# A minibinder against a bacterial nucleotidyltransferase domain-containing protein

The target was a bacterial nucleotidyltransferase domain-containing protein.

Target sequence: MKAQLVETLLDAIPACRAIYRFGSWGTDMQRPDSDIDLAVLPLQPLDPVYRWELAQTLASQAGRDVDLVDLLRASTVLRMQVVAHGERLYCADETETEQFEDVVFSSYARLNEERREILADVRHRGNIYGR

Starting minibinder: QSEEERRRYYFELFKDLIAEAEEEGLDEEEMVEALIRRLARKYGVPPEDEDRFLREFDSWLDDPGMSYEEAFQRFLDDFLAYLAENQ

All structures and effects on binding described here were computed from a model of the complex, and none was measured.

## The first helix and the surface around target Leu111

The first candidate carried p.Asp16Leu, in the binder's first helix, where the aspartate had only grazed target Leu111 and Arg115. Predicted affinity was higher, and this design became the baseline. The new leucine rested against target Leu111, probably a better neighbour for a hydrocarbon side chain than for a carboxylate, which is costly to pull out of water.

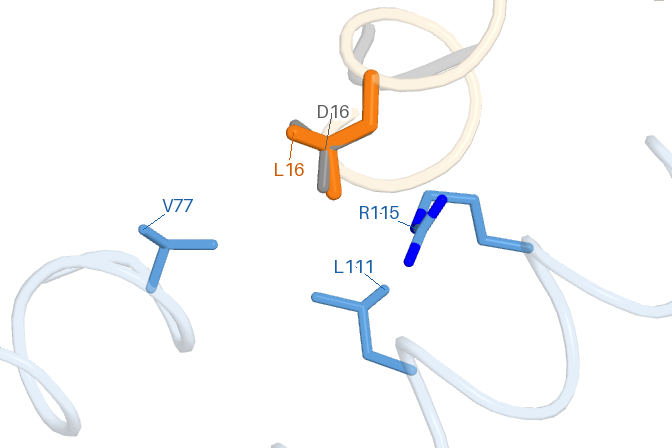
The p.Asp16Leu swap beside target Val77, Leu111 and Arg115, with the old side chain gray, the new one orange and target residues blue. These views use one predicted model apiece and draw its polar contacts as dashes; the description keeps to bonds found in a majority of the models.

The next candidate combined p.Glu12Ile, p.Leu13Ile, p.Glu20Asp and p.Arg38Pro. Glu12 had hydrogen-bonded to target Thr76 and the backbone of Thr76 and Val77, while Leu13 lay against target Leu111 and Arg115. Glu20 and Arg38 had formed salt bridges with target Arg115 and Glu117, respectively. Predicted affinity fell steeply. Asp20 kept its bridge, but Ile12 made none of the glutamate's hydrogen bonds, Ile13 touched target Glu114 in place of Arg115, and Pro38 had no lasting contact. Proline may also have disturbed the second helix, though no single swap could be blamed.

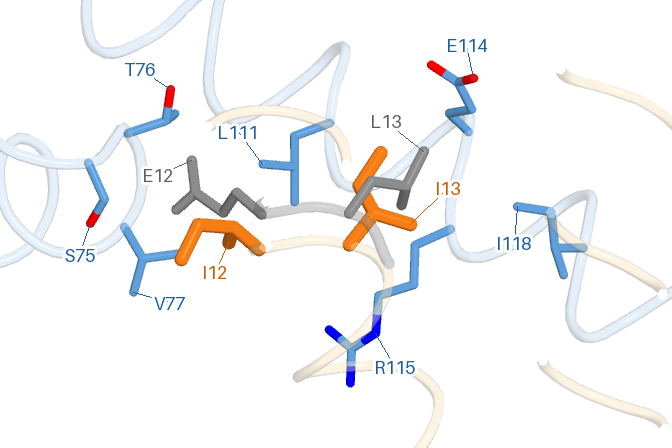
The p.Glu12Ile and p.Leu13Ile swaps near target Thr76, Val77, Leu111, Glu114 and Arg115.

On its own, p.Glu12Lys reversed the charge of the residue that had bonded to target Thr76 and Val77 and leaned on Ser75 and Leu111. The result was a much lower predicted affinity, with no reliable placement of the binder. A carboxylate can accept hydrogen bonds from backbone amides and a threonine hydroxyl, whereas lysine's charged amine can only donate them. The swap probably removed an anchor.

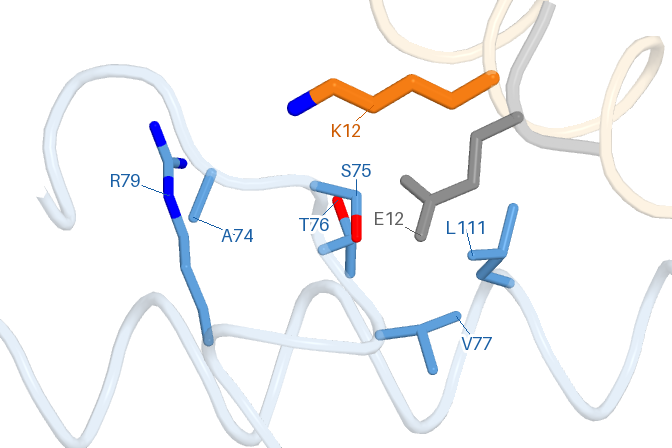
The p.Glu12Lys swap beside target Ser75, Thr76, Val77 and Arg79.

Another candidate brought together p.Glu12Trp, p.Leu16Glu, p.Glu20Phe and p.Glu30Phe. Besides the bonds of Glu12, it altered Leu16's contact with target Leu111, Glu20's with Arg115 and Leu119, and Glu30's faint approach to Val122 and Arg125. Predicted affinity was far below the baseline's, and the binding geometry was uncertain. Losing the carboxylate at position 12 may have been enough, although returning an acid to position 16 could have added to the cost.

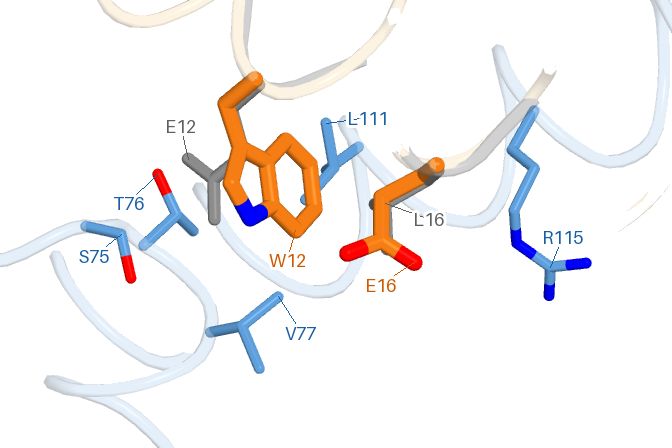
The p.Glu12Trp and p.Leu16Glu swaps, laid onto the baseline pose near target Thr76, Val77, Leu111 and Arg115.

The single swap p.Leu13Ile exchanged one isomer for another where the binder met target Leu111 and Arg115. Predicted affinity dropped sharply. Ile13 still reached target Leu111 but touched Glu114 instead of Arg115, and binder Leu17 lost its own contact with Arg115. Isoleucine branches closer to the backbone and is less comfortable in a helix, so this site seemed to depend on shape as well as hydrophobicity.

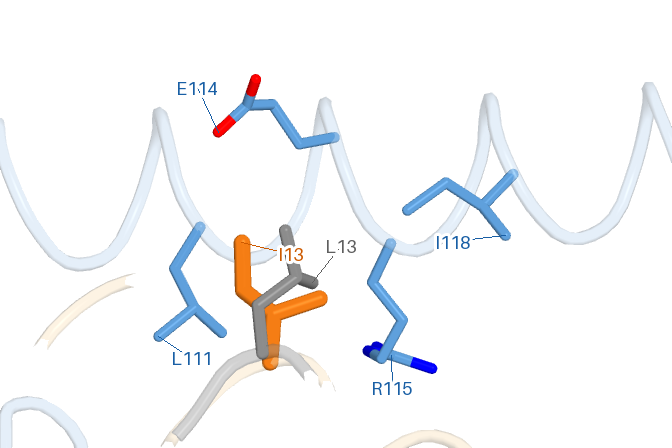
The p.Leu13Ile swap among target Leu111, Glu114, Arg115 and Ile118.

## The two helices and the face from target Arg110 to Ile118

The swaps p.Arg8Trp, p.Tyr9Trp, p.Glu12Ser and p.Leu35Lys came as a set. Arg8 had sat near target Arg79, and Tyr9 had lain across Arg110, Leu111 and Glu114, hydrogen-bonding to the latter two. Glu12 had held target Thr76 and Val77, and Leu35 had touched Ile118. This candidate had much lower predicted affinity and no trustworthy pose. Serine was probably too short to replace the glutamate, and lysine put a charge at a nonpolar contact, but their effects could not be separated.

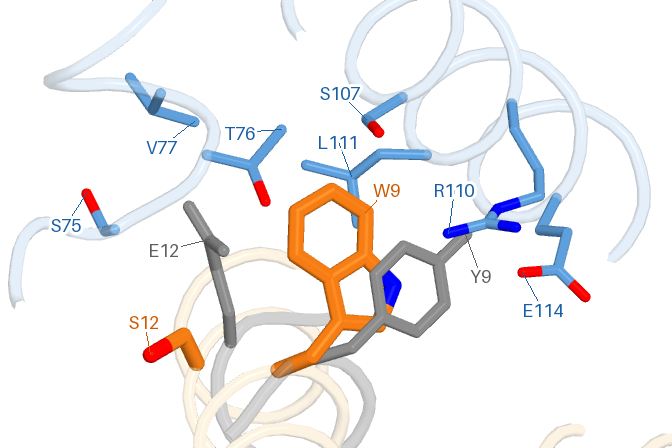
The p.Tyr9Trp and p.Glu12Ser swaps, overlaid on the baseline pose beside target Thr76, Val77, Arg110, Leu111 and Glu114.

A further candidate joined p.Glu12Ile with p.Leu17Asp, p.Met31His and p.Leu35Tyr. Along with Glu12's hydrogen bonds, it changed a nonpolar group of contacts: Leu17 on target Arg115 and Ile118, Met31 on Leu119 and Val122, and Leu35 on Ile118. Predicted affinity was far lower, and the model could not place the binder with confidence. The likely cost was a combination of losing Glu12 and presenting more polar side chains to a hydrophobic surface.

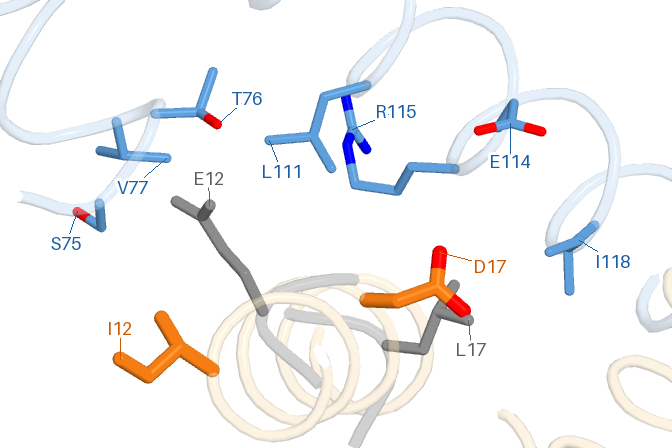
The p.Glu12Ile and p.Leu17Asp swaps, set on the baseline pose near target Thr76, Val77, Arg115 and Ile118.

The following candidate contained p.Arg6Glu, p.Tyr9Phe, p.Leu35Phe and p.Arg38Phe. Arg6 had had no persistent partner, and Tyr9 had covered target Arg110, Leu111 and Glu114. Leu35 and Arg38 had both touched target Ile118, with Arg38 also bridging to Glu117. Predicted affinity rose, and all four swaps entered the baseline.

Glu6 formed a salt bridge with target Arg110, which also gained a hydrogen bond from binder Tyr10. Phe9 stayed on target Arg110 and Leu111 without the tyrosine's hydrogen bonds. Phe35 met target Ile118, and Phe38 spread over Glu114, Glu117 and Ile118. Better charge pairing and broader nonpolar cover plausibly helped, but this candidate alone could not divide the credit.

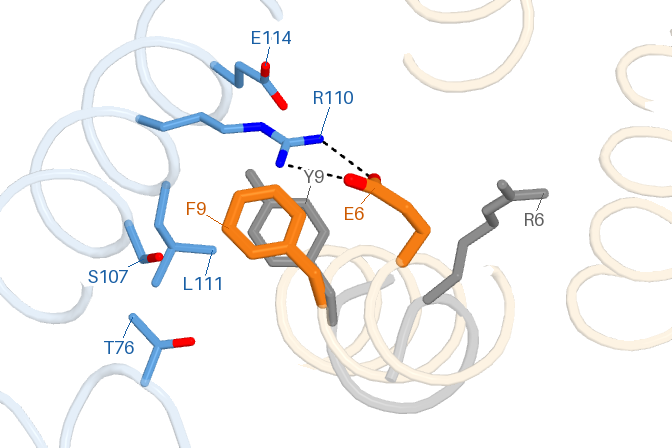
The p.Tyr9Phe and p.Arg6Glu swaps beside target Arg110, Leu111 and Glu114.

Against that baseline came p.Phe9Trp, p.Ala34Arg, p.Phe35Val and p.Lys42Asn. Phe9 had rested on target Arg110 and Leu111, and Phe35 on Ile118. Ala34 had skimmed target Ile118, Asp121 and Val122, while Lys42 had paired with Glu114. A large fall in predicted affinity followed, leaving no dependable pose. Tryptophan and arginine may have crowded their sites, while valine offered less surface and asparagine no charge.

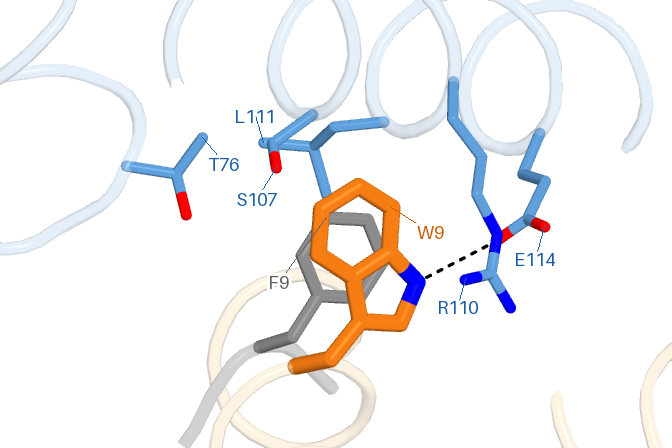
The p.Phe9Trp swap near target Ser107, Arg110, Leu111 and Glu114.

In another candidate, p.Glu6Asp, p.Glu12Ser, p.Leu13Gly and p.Lys42Glu were combined. Glu6 and Lys42 had bridged to target Arg110 and Glu114, respectively, Glu12 had bonded to Thr76 and Val77, and Leu13 had lain on Leu111 and Arg115. Predicted affinity was much lower, and the binder's position was unresolved. Positions 12 and 13 had each proved sensitive to a single swap, making them likely contributors. Glu42 might also have repelled target Glu114.

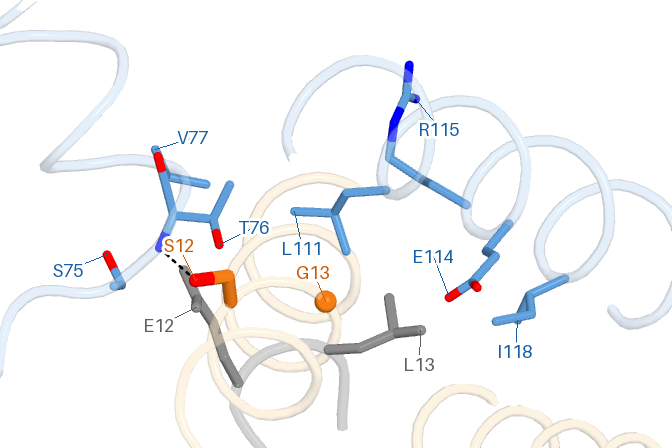
The p.Glu12Ser and p.Leu13Gly swaps near target Thr76, Val77, Leu111 and Arg115.

## Around the ends of the interface

The swap p.Glu30Ala shortened a residue of the second helix that had only brushed target Val122. Predicted affinity was essentially unchanged, and the baseline kept Glu30. Alanine made the same marginal contact, suggesting that the acid contributed little.

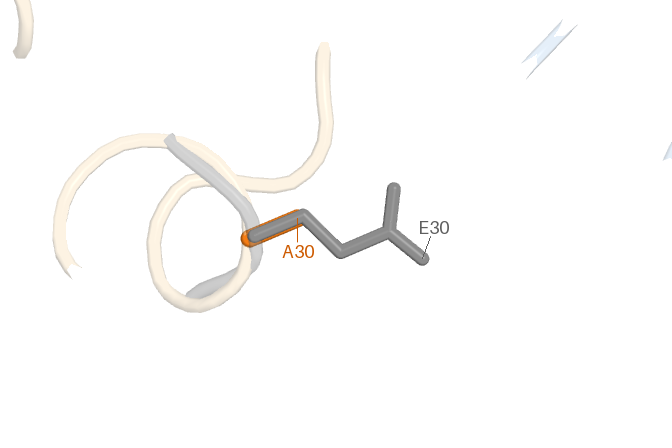
The p.Glu30Ala swap, with no target residue close enough to be drawn.

The candidate with p.Arg8Val, p.Glu12Lys, p.Glu20Phe and p.Phe35Trp spanned much of the interface. Arg8 had hydrogen-bonded to the backbone of target Leu72 and Ala74, and Glu12 to Thr76 and Val77. Glu20 had bridged to target Arg115 and Arg123, and Phe35 had touched Ile118. Predicted affinity sank far below the baseline, and no credible arrangement emerged. Since p.Glu12Lys had done much the same alone, this said little about the other swaps.

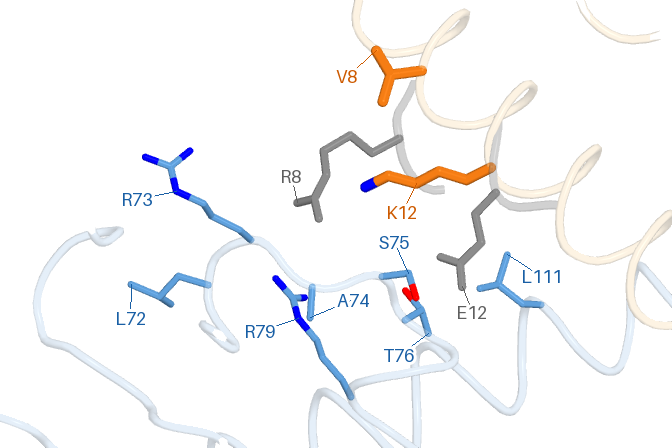
The p.Glu12Lys and p.Arg8Val swaps beside target Leu72, Ala74, Thr76 and Arg79.

With p.Glu24Gln, the binder gave up the charge of a residue paired with target Arg123. Predicted affinity stayed about level, so the swap was not kept. Gln24 hydrogen-bonded to the same arginine, and a neutral polar partner apparently sufficed at this edge.

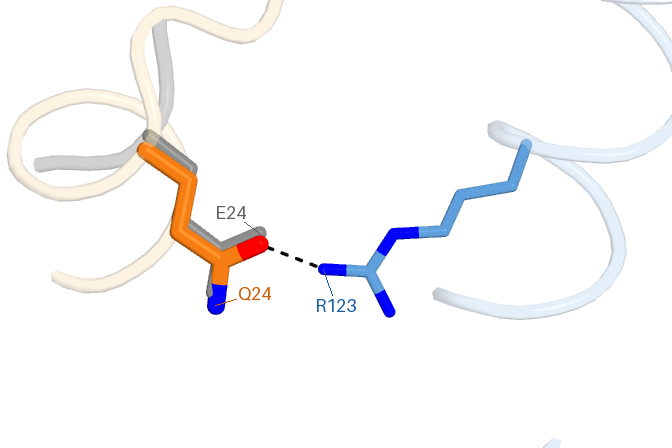
The p.Glu24Gln swap facing target Arg123.

Next came p.Phe9Gln, p.Tyr10Trp, p.Glu20Met and p.Tyr43Asp. Phe9 had covered target Arg110 and Leu111, Tyr10 had hydrogen-bonded to Arg110, and Tyr43 had just reached it. Glu20 had paired with target Arg115 and Arg123. The candidate's predicted affinity was far lower, and its pose was too uncertain to read. Removing the ring at position 9, the hydroxyl at 10 and the charge at 20 could each have mattered.

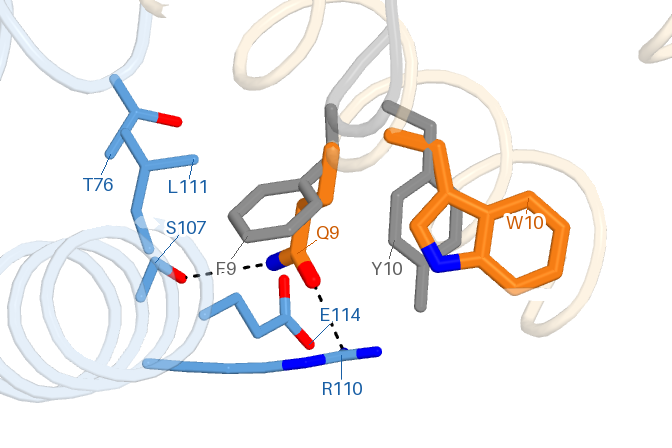
The p.Phe9Gln and p.Tyr10Trp swaps near target Arg110, Leu111 and Glu114.

The swap p.Arg8Glu reversed a charge close to target Arg79, replacing the side chain that had bonded to the backbone of Leu72 and Ala74. There was no appreciable change in predicted affinity, and Arg8 remained. Glu8 found no stable partner. Either the arginine's bonds were worth little, or relief from repulsion by target Arg79 offset their loss.

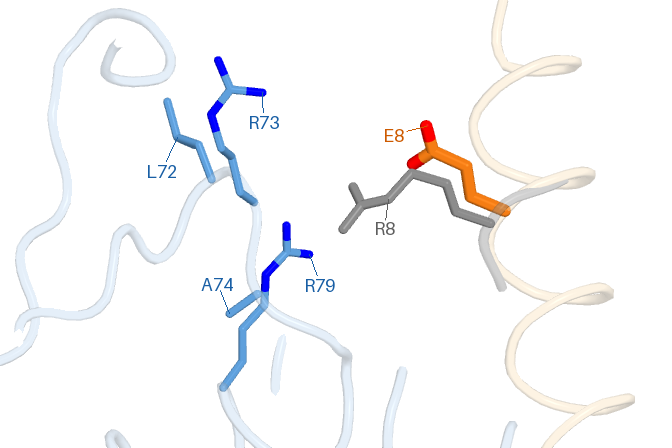
The p.Arg8Glu swap beside target Leu72, Arg73, Ala74 and Arg79.

## The contacts around target Ile118

The single swap p.Phe38Arg restored the starting residue where the ring had lain over target Glu114, Glu117 and Ile118. Predicted affinity was lower, and Phe38 was retained. Arg38 still touched target Glu117 and Ile118 and formed salt bridges with Glu117 and Asp121, but it did not reach Glu114. Exposed ion pairs compete with water, and these apparently gave less than a ring covering Ile118 and the carbon stems of the glutamates. This suggested that Phe38 had supplied part of the earlier gain.

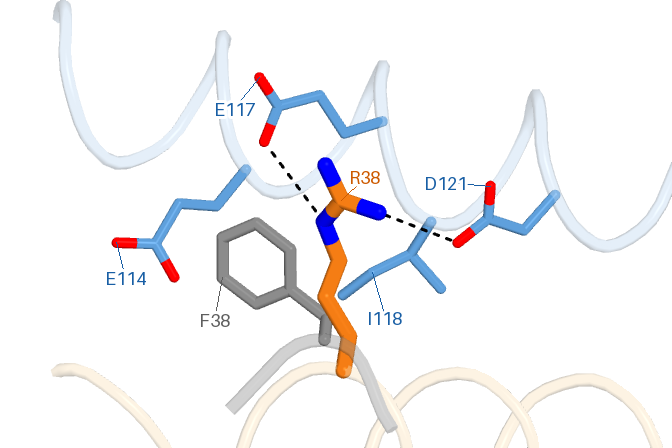
The p.Phe38Arg swap among target Glu114, Glu117, Ile118 and Asp121.

A candidate with p.Glu6Ile, p.Leu17Ala, p.Phe35Tyr and p.Phe38Met changed Glu6's bridge to target Arg110 and Leu17's contacts with Arg115, Ile118 and Leu119. It also replaced both rings touching target Ile118. Predicted affinity was much lower, with no convincing pose. The lost ion pair and a poorer fit around Ile118 were plausible causes, though neither was isolated.

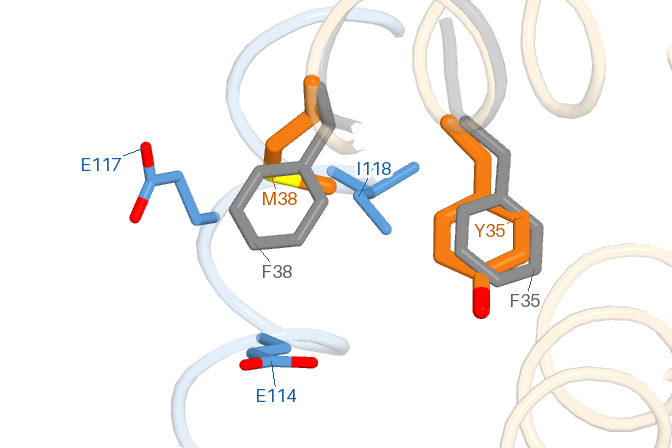
The p.Phe38Met and p.Phe35Tyr swaps, laid onto the baseline pose beside target Glu114, Glu117 and Ile118.

## The interface as a whole

The best design carried p.Arg6Glu, p.Tyr9Phe, p.Asp16Leu, p.Leu35Phe and p.Arg38Phe. Its interface was confidently modelled, and its predicted affinity was much higher than that of the starting minibinder.

Final sequence: QSEEEERRFYFELFKLLIAEAEEEGLDEEEMVEAFIRFLARKYGVPPEDEDRFLREFDSWLDDPGMSYEEAFQRFLDDFLAYLAENQ

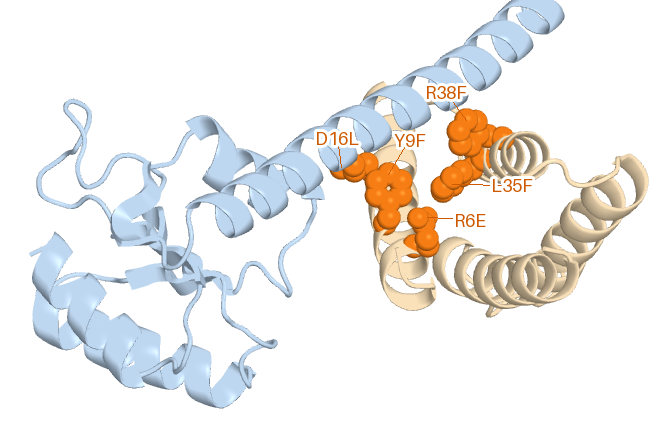
The final complex, with the target pale blue, the binder pale orange and side chains that differ from the start shown as orange spheres.

The predictions favored a polar anchor beside a strip of well-fitted hydrophobic side chains. Single swaps supported glutamate at binder position 12, bonded to target Thr76 and Val77, and leucines at 13 and 16, against target Leu111. They also favored phenylalanine over arginine at 38, despite the target's nearby acids.

Support for the other contacts was less direct. Binder Phe9, Leu17, Met31 and Phe35 completed the cover of target Leu111, Ile118 and Leu119. Around them, binder Glu6 and Tyr10 engaged target Arg110, Glu20 paired with Arg115 and Arg123, and Lys42 paired with Glu114. Binder positions 8, 24 and 30 tolerated the single swaps tried there.

The predictions argued against replacing Glu12, putting isoleucine or glycine at 13, or placing charged side chains on the hydrophobic strip. They favored keeping the anchor and leucine's shape, then extending nonpolar cover around target Leu111 and Ile118.